Interviewer: The target is a DUF4303 domain-containing protein from Burkholderia.

Target sequence: MNTQDLIEHIAQATAAVFSALKSEHPDEHFYAFALYTDSSAMSVLAAGNSEQALEDILKNADDRSPESDAYYRWASSEWAYEAFHGAEFKGVSKIVRESPDRSNFSKFKADVHAAMIAALRKVDAGGVFGTGADRENIIIFVTITDDDNAEQLENDSAKLLNSPAAYQRFLNRYDVTGS

Starting minibinder: SPMTAKELSKLISERFAGKILTLEQRKEIFIDALEIFKEKGGVLTEKEKVRLGKLHLGEFDPSIDY

Modelled complex:
């Protein structure tokens, strides 16, 4: 698989989706944006959440403990803008589903995850996620929706993609003692 | 305890791993996994049906008996 070509396709889709998210919800403050896949690497999709959307989710939650609040804040499967503008990723998902490199699946999956991280980094370098304080207030990362070990990829990608200070807050996202 | 949507997705992914599959083959695997999921007490929300369809089939397919 041409990894650079995959990175470019993911980056184009990612930029289109995040720009649409901001333009369609201009009064919302986005605190997180993620690319995700399944553990068979059959698709790539994006998800985002805002403080406003989170507040609406929490109002309807049965459990209002700090642990539950942290779950809804960071579990991308619970976010308001899951698979947002998924059609933008149709070409990317076709590339990964049809790649002959899938026969070496362990390496293929690692290459797809690396391409997702590299694409987010490329989009960020273009200023799409903002600059200064605006950029600092949003965490970008990569996750897997059906893998019990997704947290490792989330932490590793967040470390590569965010400031040390933002990463440290993200790393401790489920540490709610004393809250 | 009932099988979860995450466990269903993992089952589907295990059957897709390392393969190049047509949409028809993916639908067949998806439907077989749904039968196991329902036999194990699983129930999907509307959001979960859409998410799994987009993730594994490329689109939500309302003709499938969830």
């Amino acid at each position: 698989m041409n990894t650079q070509d995959l990175i470019e396709h993911i980056a184009q889709a990612t930029a289109a989706v995040f720009s649409a998210l901001k333009s369609e919800h201009p009064d919302e403050h986005f605190y997180a944006f993620a690319l995700y896949t399944d553990s068979s690497a059959m698709s790539v999709l994006a998800a985002g959440n805002s403080e406003q959307a989170l507040e609406d989710i929490l109002k309807n939650a049965d459990d209002r403990s700090p642990e539950s609040d942290a779950y809804y804040r960071w579990a991308s499967s619970e976010w308001a803008y899951e698979a947002f503008h998924g059609a933008e990723f149709k070409g990317v998902s076709k590339i990964v589903r049809e790649s002959p490199d899938r026969s070496n699946f362990s390496k293929f999956k690692a290459d797809v995850h690396a391409a997702m991280i590299a694409a987010l980094r490329k989009v960020d370098a273009g200023g799409v996620f903002g600059t200064g304080a605006d950029r600092e207030n949003i965490i970008i990362f990569v996750t897997i929706t059906d893998d019990d070990n997704a947290e490792q990829l989330e932490n590793d990608s967040a470390k590569l993609l965010n400031s040390p200070a933002a990463y440290q807050r993200f790393l401790n996202r489920y540490d709610v003692t004393g809250s | 305890s009932p099988m979860t949507a995450k466990e269903l997705s993992k089952l589907i992914s295990e059957r897709f791993a390392g393969k190049i599959l047509t949409l028809e083959q993916r639908k067949e695997i998806f439907i077989d996994a749904l039968e196991i999921f329902k036999e194990k007490g699983g129930v999907l929300t509307e959001k979960e049906k859409v998410r799994l369809g987009k993730l594994h089939l490329g689109e939500f397919d309302p003709s499938i008996d969830y």

Designer: All structures here are computed, so every effect on binding is a prediction rather than a measurement.

Interviewer: The binder's H56, in helix 3, rests against the target's D38. Would it bind better or worse after H56V?

Designer: Worse, the prediction says. Valine finds no lasting partner, probably being too short. Despite some new contacts elsewhere, the binder also loses its S13 hydrogen bond to target D38 and its K47 salt bridge to target E82.

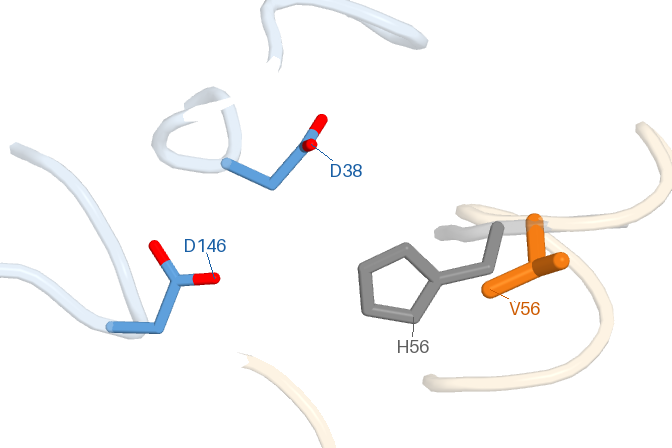
H56V near target D38 and D146, with the old side chain gray, the new one orange and target residues blue. Each close-up shows one of several predicted models, with close polar atoms joined by dashes; the text counts only contacts that most of the models share.

Interviewer: Binder K6, in helix 1, lies against target D146 and forms a salt bridge with D148. Would K6N tighten or loosen the grip?

Designer: Loosen it greatly, as modelled. Asparagine only grazes target T145 and D146. This acidic loop seems to need lysine's reach and positive charge.

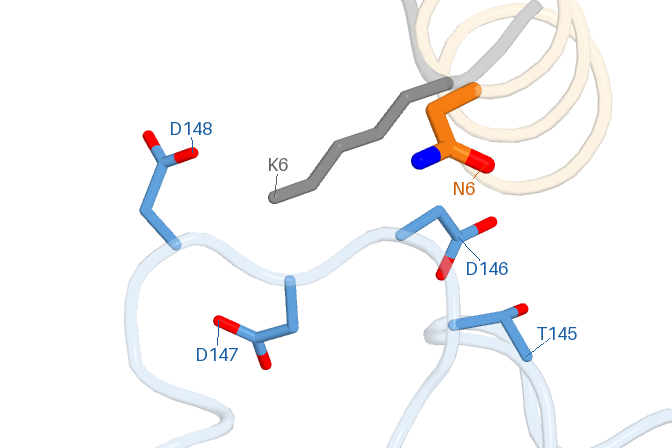
K6N with target T145, D146, D147 and D148.

Interviewer: Next come S13G, I20V, K47Y and L55F together. Binder S13 hydrogen-bonds to target D38 and D146, I20 meets E98 and S99, K47 engages W79 and E82, and L55 touches Y36, D38 and S43. Does this set impair binding?

Designer: Yes, predicted binding is badly impaired, and no reliable pose emerges. Losing the serine hydroxyl and lysine charge could matter, but no single mutation can be blamed.

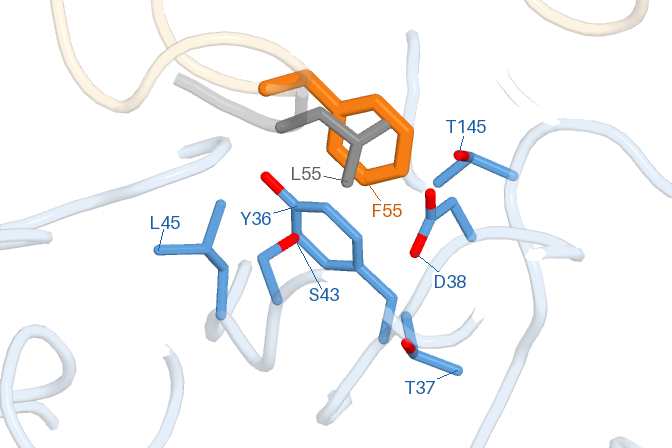
L55F with target Y36, T37, D38, S43, L45 and T145.

Interviewer: Another step combines K10R, F16Y, K47Q and L55F. Binder K10 brushes target D146 and D148, F16 leans on M42, K47 pairs with E82, and L55 lies against Y36 and D38. Does this variant lose affinity?

Designer: Yes, much of its predicted affinity, and its placement is uncertain. Like the previous set, it removes K47's charge and enlarges L55, though neither effect is isolated.

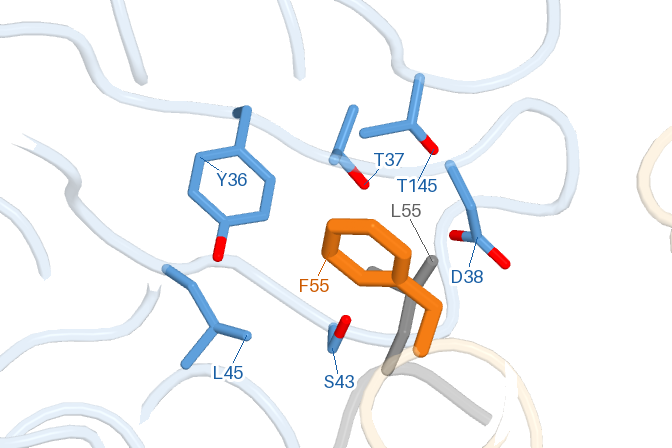
L55F beside target Y36, T37, D38, S43, L45 and T145.

Interviewer: Take L55Y alone. The binder's helix 3 leucine touches target Y36 and D38, and its backbone hydrogen-bonds to S43. Is the effect on affinity positive, negative or null?

Designer: Strongly negative, by prediction. Tyrosine reaches target Y36, L45 and T145 and hydrogen-bonds to E82, but binder K47 and R51 both lose their salt bridges to E82. The larger, polar side chain may disturb those pairings.

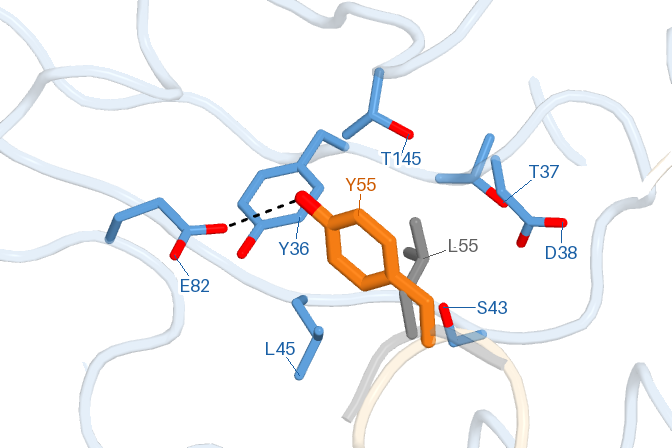
L55Y with target Y36, T37, D38, S43, L45, E82 and T145.

Interviewer: Consider G18K, R51N, L55N and H56N. Binder G18 skims target R102, S103 and F105, R51 forms a salt bridge with E82, and L55 and H56 both meet D38. Tell me whether these leave binding better or worse than the running best.

Designer: Far worse in the prediction, with no dependable pose. Helix 3 gives up a charge, a nonpolar side chain and a ring at once, so the cause is unresolved.

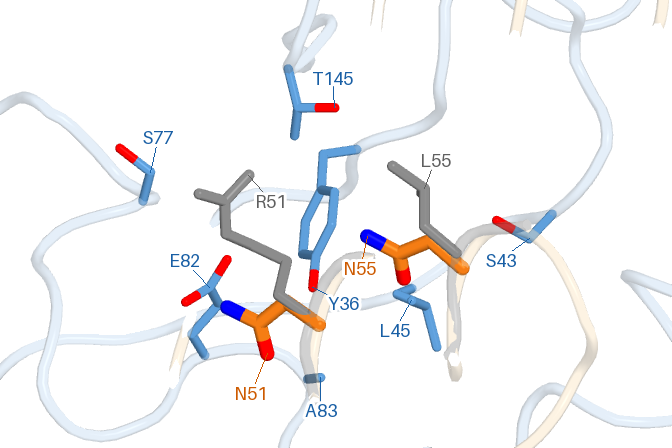
L55N and R51N laid onto the earlier design's pose, with target Y36, S43, L45, S77, E82, A83 and T145.

Interviewer: Binder K47, in helix 3, hydrogen-bonds to the backbone of target W79 and pairs with E82. Better or worse after K47N alone?

Designer: Much worse, the model suggests. Asparagine keeps no stable contact, and binder I20 slips off target S99. A short, neutral amide presumably cannot replace lysine's long reach and charged tip.

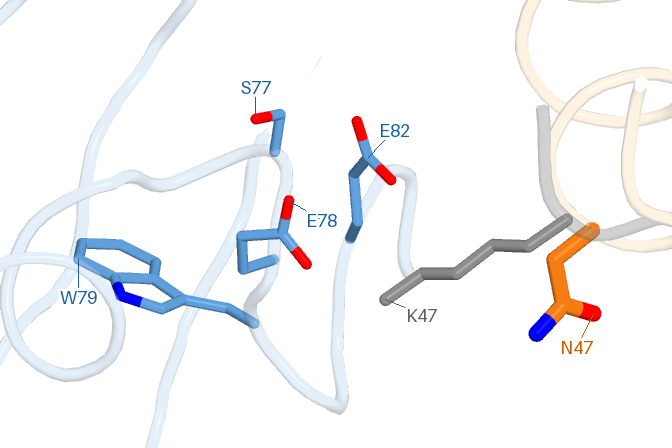
K47N with target S77, E78, W79 and E82.

Interviewer: Binder S13, in helix 1, sits against target S39 and S40 while hydrogen-bonding to D38 and D146. Would S13Y tighten or loosen the grip?

Designer: It is expected to loosen it sharply, and no trustworthy pose results. Tyrosine keeps a hydroxyl, but on a ring probably too large for this snug polar site.

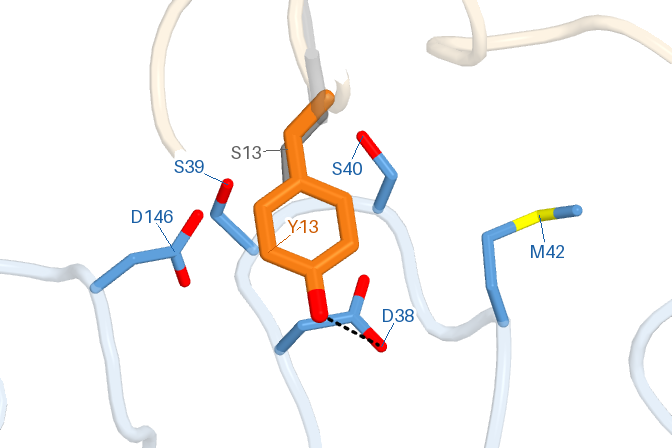
S13Y with target D38, S39, S40, M42 and D146.

Interviewer: Now F16N, K19R, I20F and L55I. Binder F16 touches target M42, K19's backbone bonds to R102, I20 meets E98 and S99, and L55 meets Y36, D38 and S43. Do they impair binding?

Designer: Yes, severely, as computed. Most of those contacts survive, and I55 adds target T37, but F20 misses S99 and binder K47 loses its E82 salt bridge. These shifts don't clearly explain so large a drop.

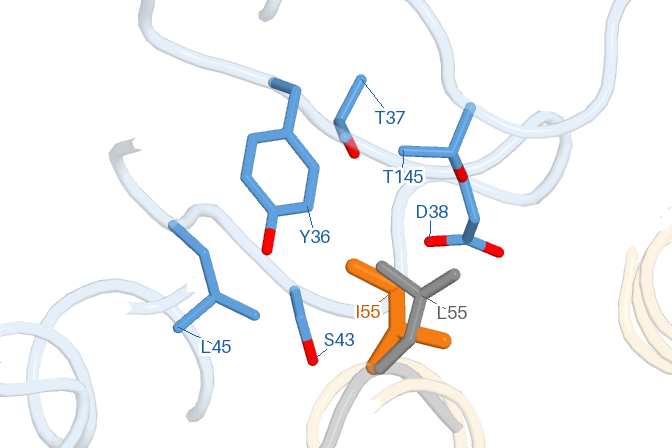
L55I with target Y36, T37, D38, S43, L45 and T145.

Interviewer: Binder F16, in helix 1, rests on target M42. Does the F16L variant lose affinity?

Designer: No, it gains predicted affinity and becomes the running best. Leucine still meets M42, while binder L55 gains target L45 and T145. A smaller nonpolar side chain may let the binder settle more closely.

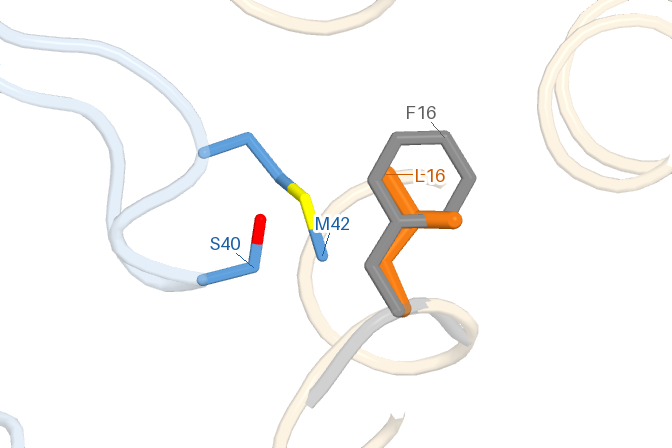
F16L with target S40 and M42.

Interviewer: With L16 in place, binder loop residue A17 touches target F105. Is the effect of A17F positive, negative or null?

Designer: The predicted effect is heavily negative. The ring still meets F105, but binder S13 loses target S40, and L55 trades T145 for D38. The added bulk probably nudges the binder out of position.

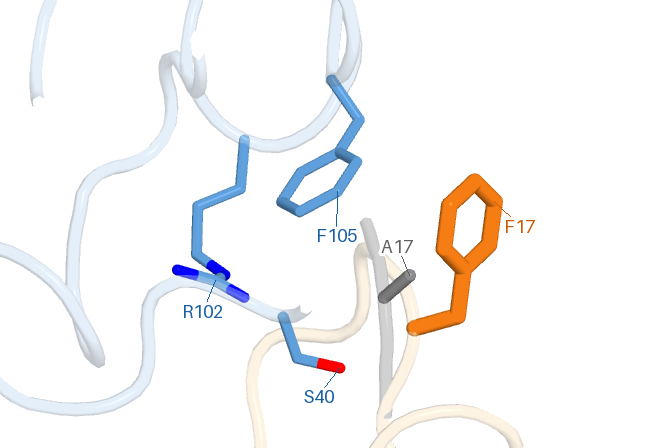
A17F with target S40, R102 and F105.

Interviewer: Binder E39, in helix 2, has no regular partner on the target. Does E39K leave binding better or worse than the running best?

Designer: Neither; predicted binding looks about equal. Lysine also stays clear of the target, which likely explains why reversing the charge matters little. The running best keeps E39.

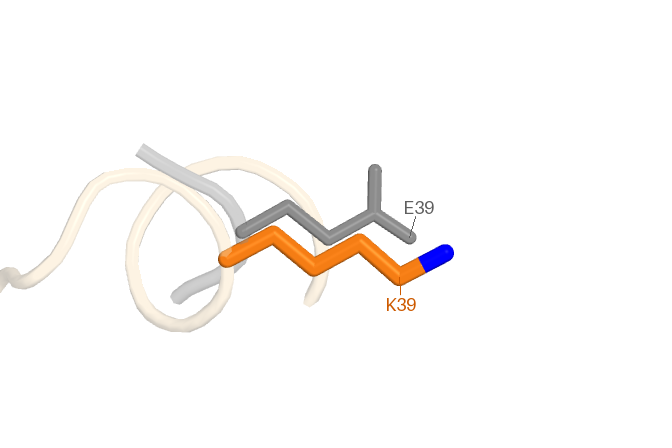
E39K, with no target residue close enough to be drawn.

Interviewer: Binder L55 now nestles among target Y36, L45 and T145, its backbone bonded to S43. Would binding be better or worse after L55E?

Designer: Far worse, according to the prediction. Glutamate hydrogen-bonds to target T145, but loses L45 and brings negative charge near E82. As with tyrosine, a new hydrogen bond seems a poor trade for leucine's nonpolar fit.

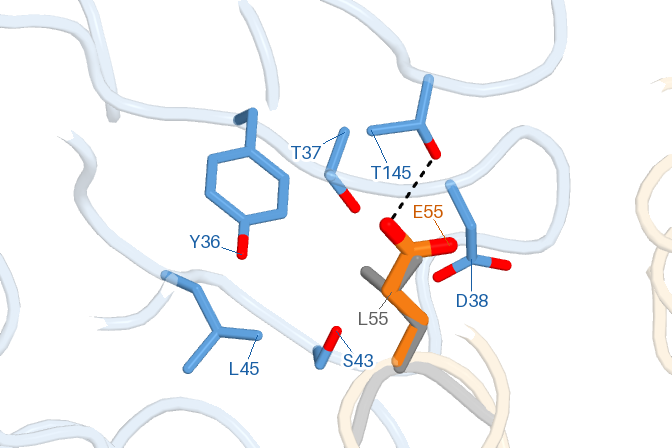
L55E with target Y36, T37, D38, S43, L45 and T145.

Interviewer: Back at binder A17, against target F105, would A17Y tighten or loosen the grip?

Designer: Loosen it considerably, the model indicates, leaving no convincing pose. Together with phenylalanine, this suggests there is too little room for a ring.

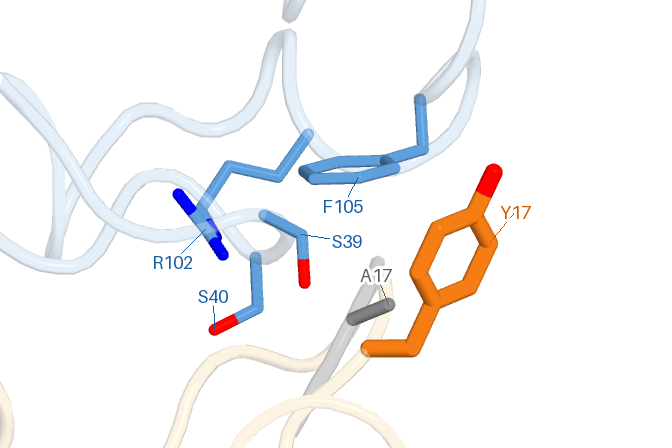
A17Y with target S39, S40, R102 and F105.

Interviewer: In the running best, binder K10 on helix 1 forms a salt bridge with target D148. Does K10E impair binding?

Designer: Yes, predicted binding suffers greatly. Glutamate touches target D146 and sits near D148, so attraction likely turns to repulsion. Binder L55 also shifts from target L45 toward D38.

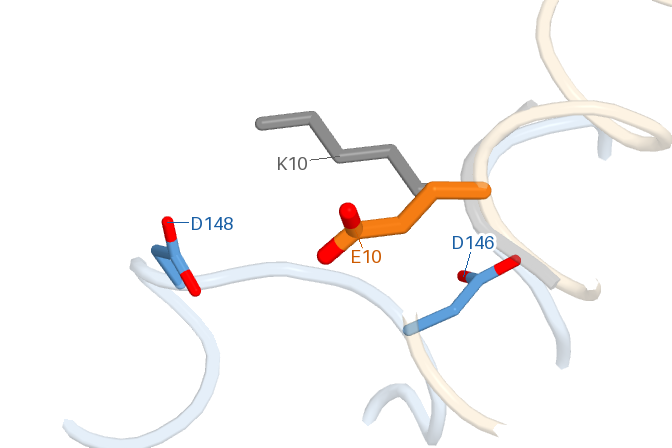
K10E with target D146 and D148.

Interviewer: Binder H56 still lies against target D38. Does the H56F variant lose affinity?

Designer: No, modelled affinity rises, and F56 joins L16 in the running best. Phenylalanine keeps D38 and adds target M42, while binder L55 regains D38. A nonpolar ring plausibly suits methionine and spans a gap that valine could not.

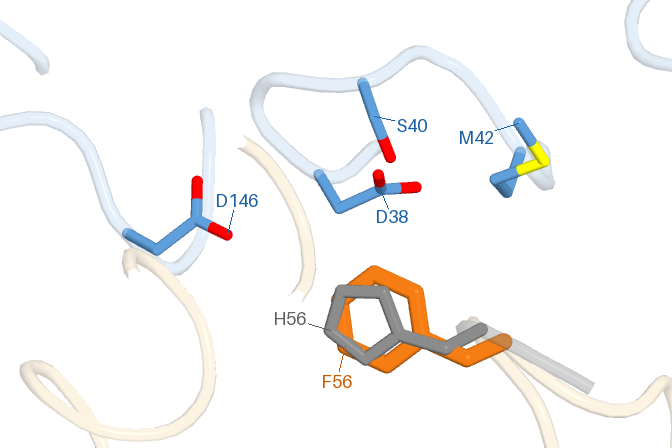
H56F with target D38, S40, M42 and D146.

Interviewer: Next are K19Q, I20Q, R26K and K47N. Binder K19's backbone bonds to target R102, I20 touches E98, R26 lies against the like-charged R97, and K47 touches E82 and bonds to the E78 and W79 backbone. Positive, negative or null?

Designer: Very negative in the prediction, with the pose left in doubt. K47N was costly alone in the starting design and may be again, but the others' shares are unknown.

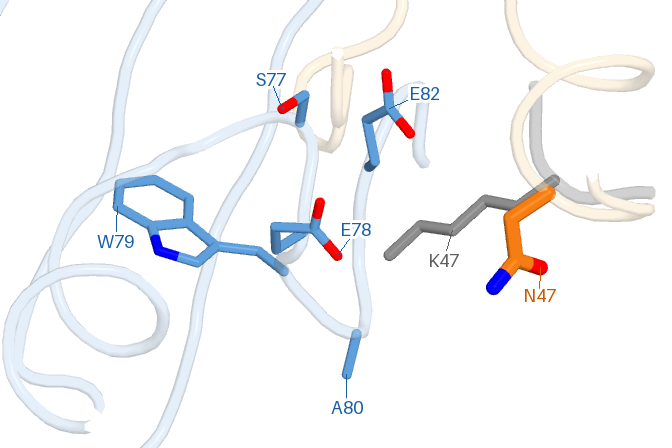
K47N laid onto the earlier design's pose, with target S77, E78, W79, A80 and E82.

Interviewer: Then L16M, R26A, G53S and K54Y. Binder L16 meets target M42, R26 on helix 2 abuts R97, and on helix 3 G53 has no steady partner while K54 engages S43 and A83. Tell me whether these leave binding better or worse than the running best.

Designer: Better, as predicted, and all are kept. M16 retains target M42 and adds a backbone hydrogen bond to R102. Y54 lies across target L45, G86 and A87, while S53 remains unengaged. A26 only skims target M42 and R97, and binder L21 gains M42 and a backbone-to-backbone bond with R97. Some contacts go, including binder S13's bond to target D146. Relieved repulsion and the tyrosine's new surface could both help, but no mutation can take the credit alone.

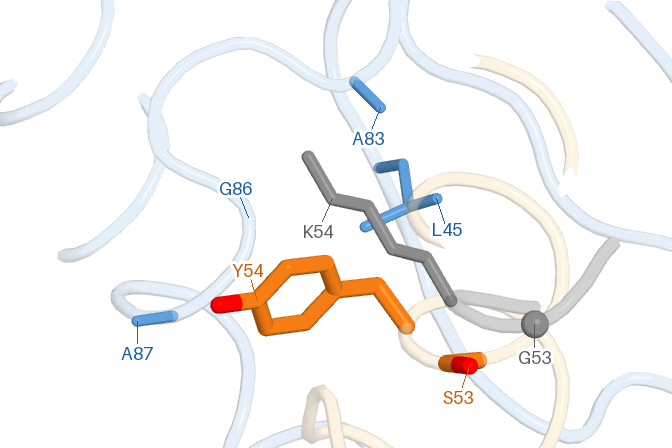
K54Y and G53S with target L45, A83, G86 and A87.

Interviewer: Which design is best overall?

Designer: That one, carrying F16M, R26A, G53S, K54Y and H56F relative to the start. Its predicted binding is far better, and its modelled interface is confident.

Final sequence: SPMTAKELSKLISERMAGKILTLEQAKEIFIDALEIFKEKGGVLTEKEKVRLSYLFLGEFDPSIDY

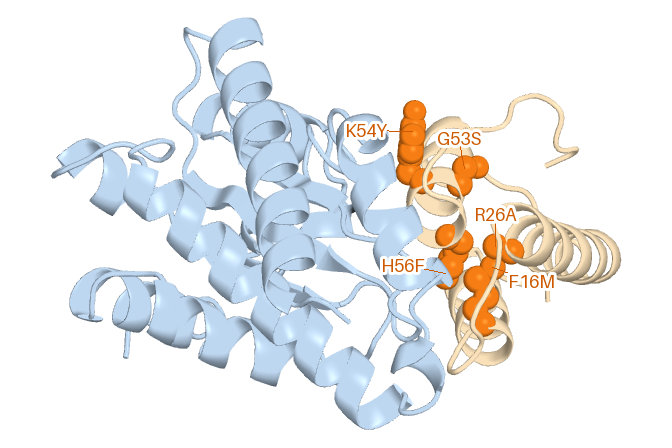
The final complex, target pale blue and binder pale orange, with side chains that differ from the start as orange spheres.

Interviewer: What does this target want from a binder?

Designer: The predictions favor long, positive side chains facing its acidic patches: binder K6 and K10 by target D148, and K47 and R51 around W79 and E82. They favor nonpolar ones around target M42 and L45: leucine or methionine at binder position 16, phenylalanine at 56 and leucine at 55. Binder S13 and A17 appear best kept small, with the serine bonding to target D38. Tyrosine at binder 54 and alanine at 26 look useful, though they appear only in combination.

The predictions argue against rings at binder 13 or 17, glutamate at 10 or 55, tyrosine at 55, and short replacements at 6, 47 or 56. An added hydrogen bond does not appear worth disturbing the packing and charge pairs around it.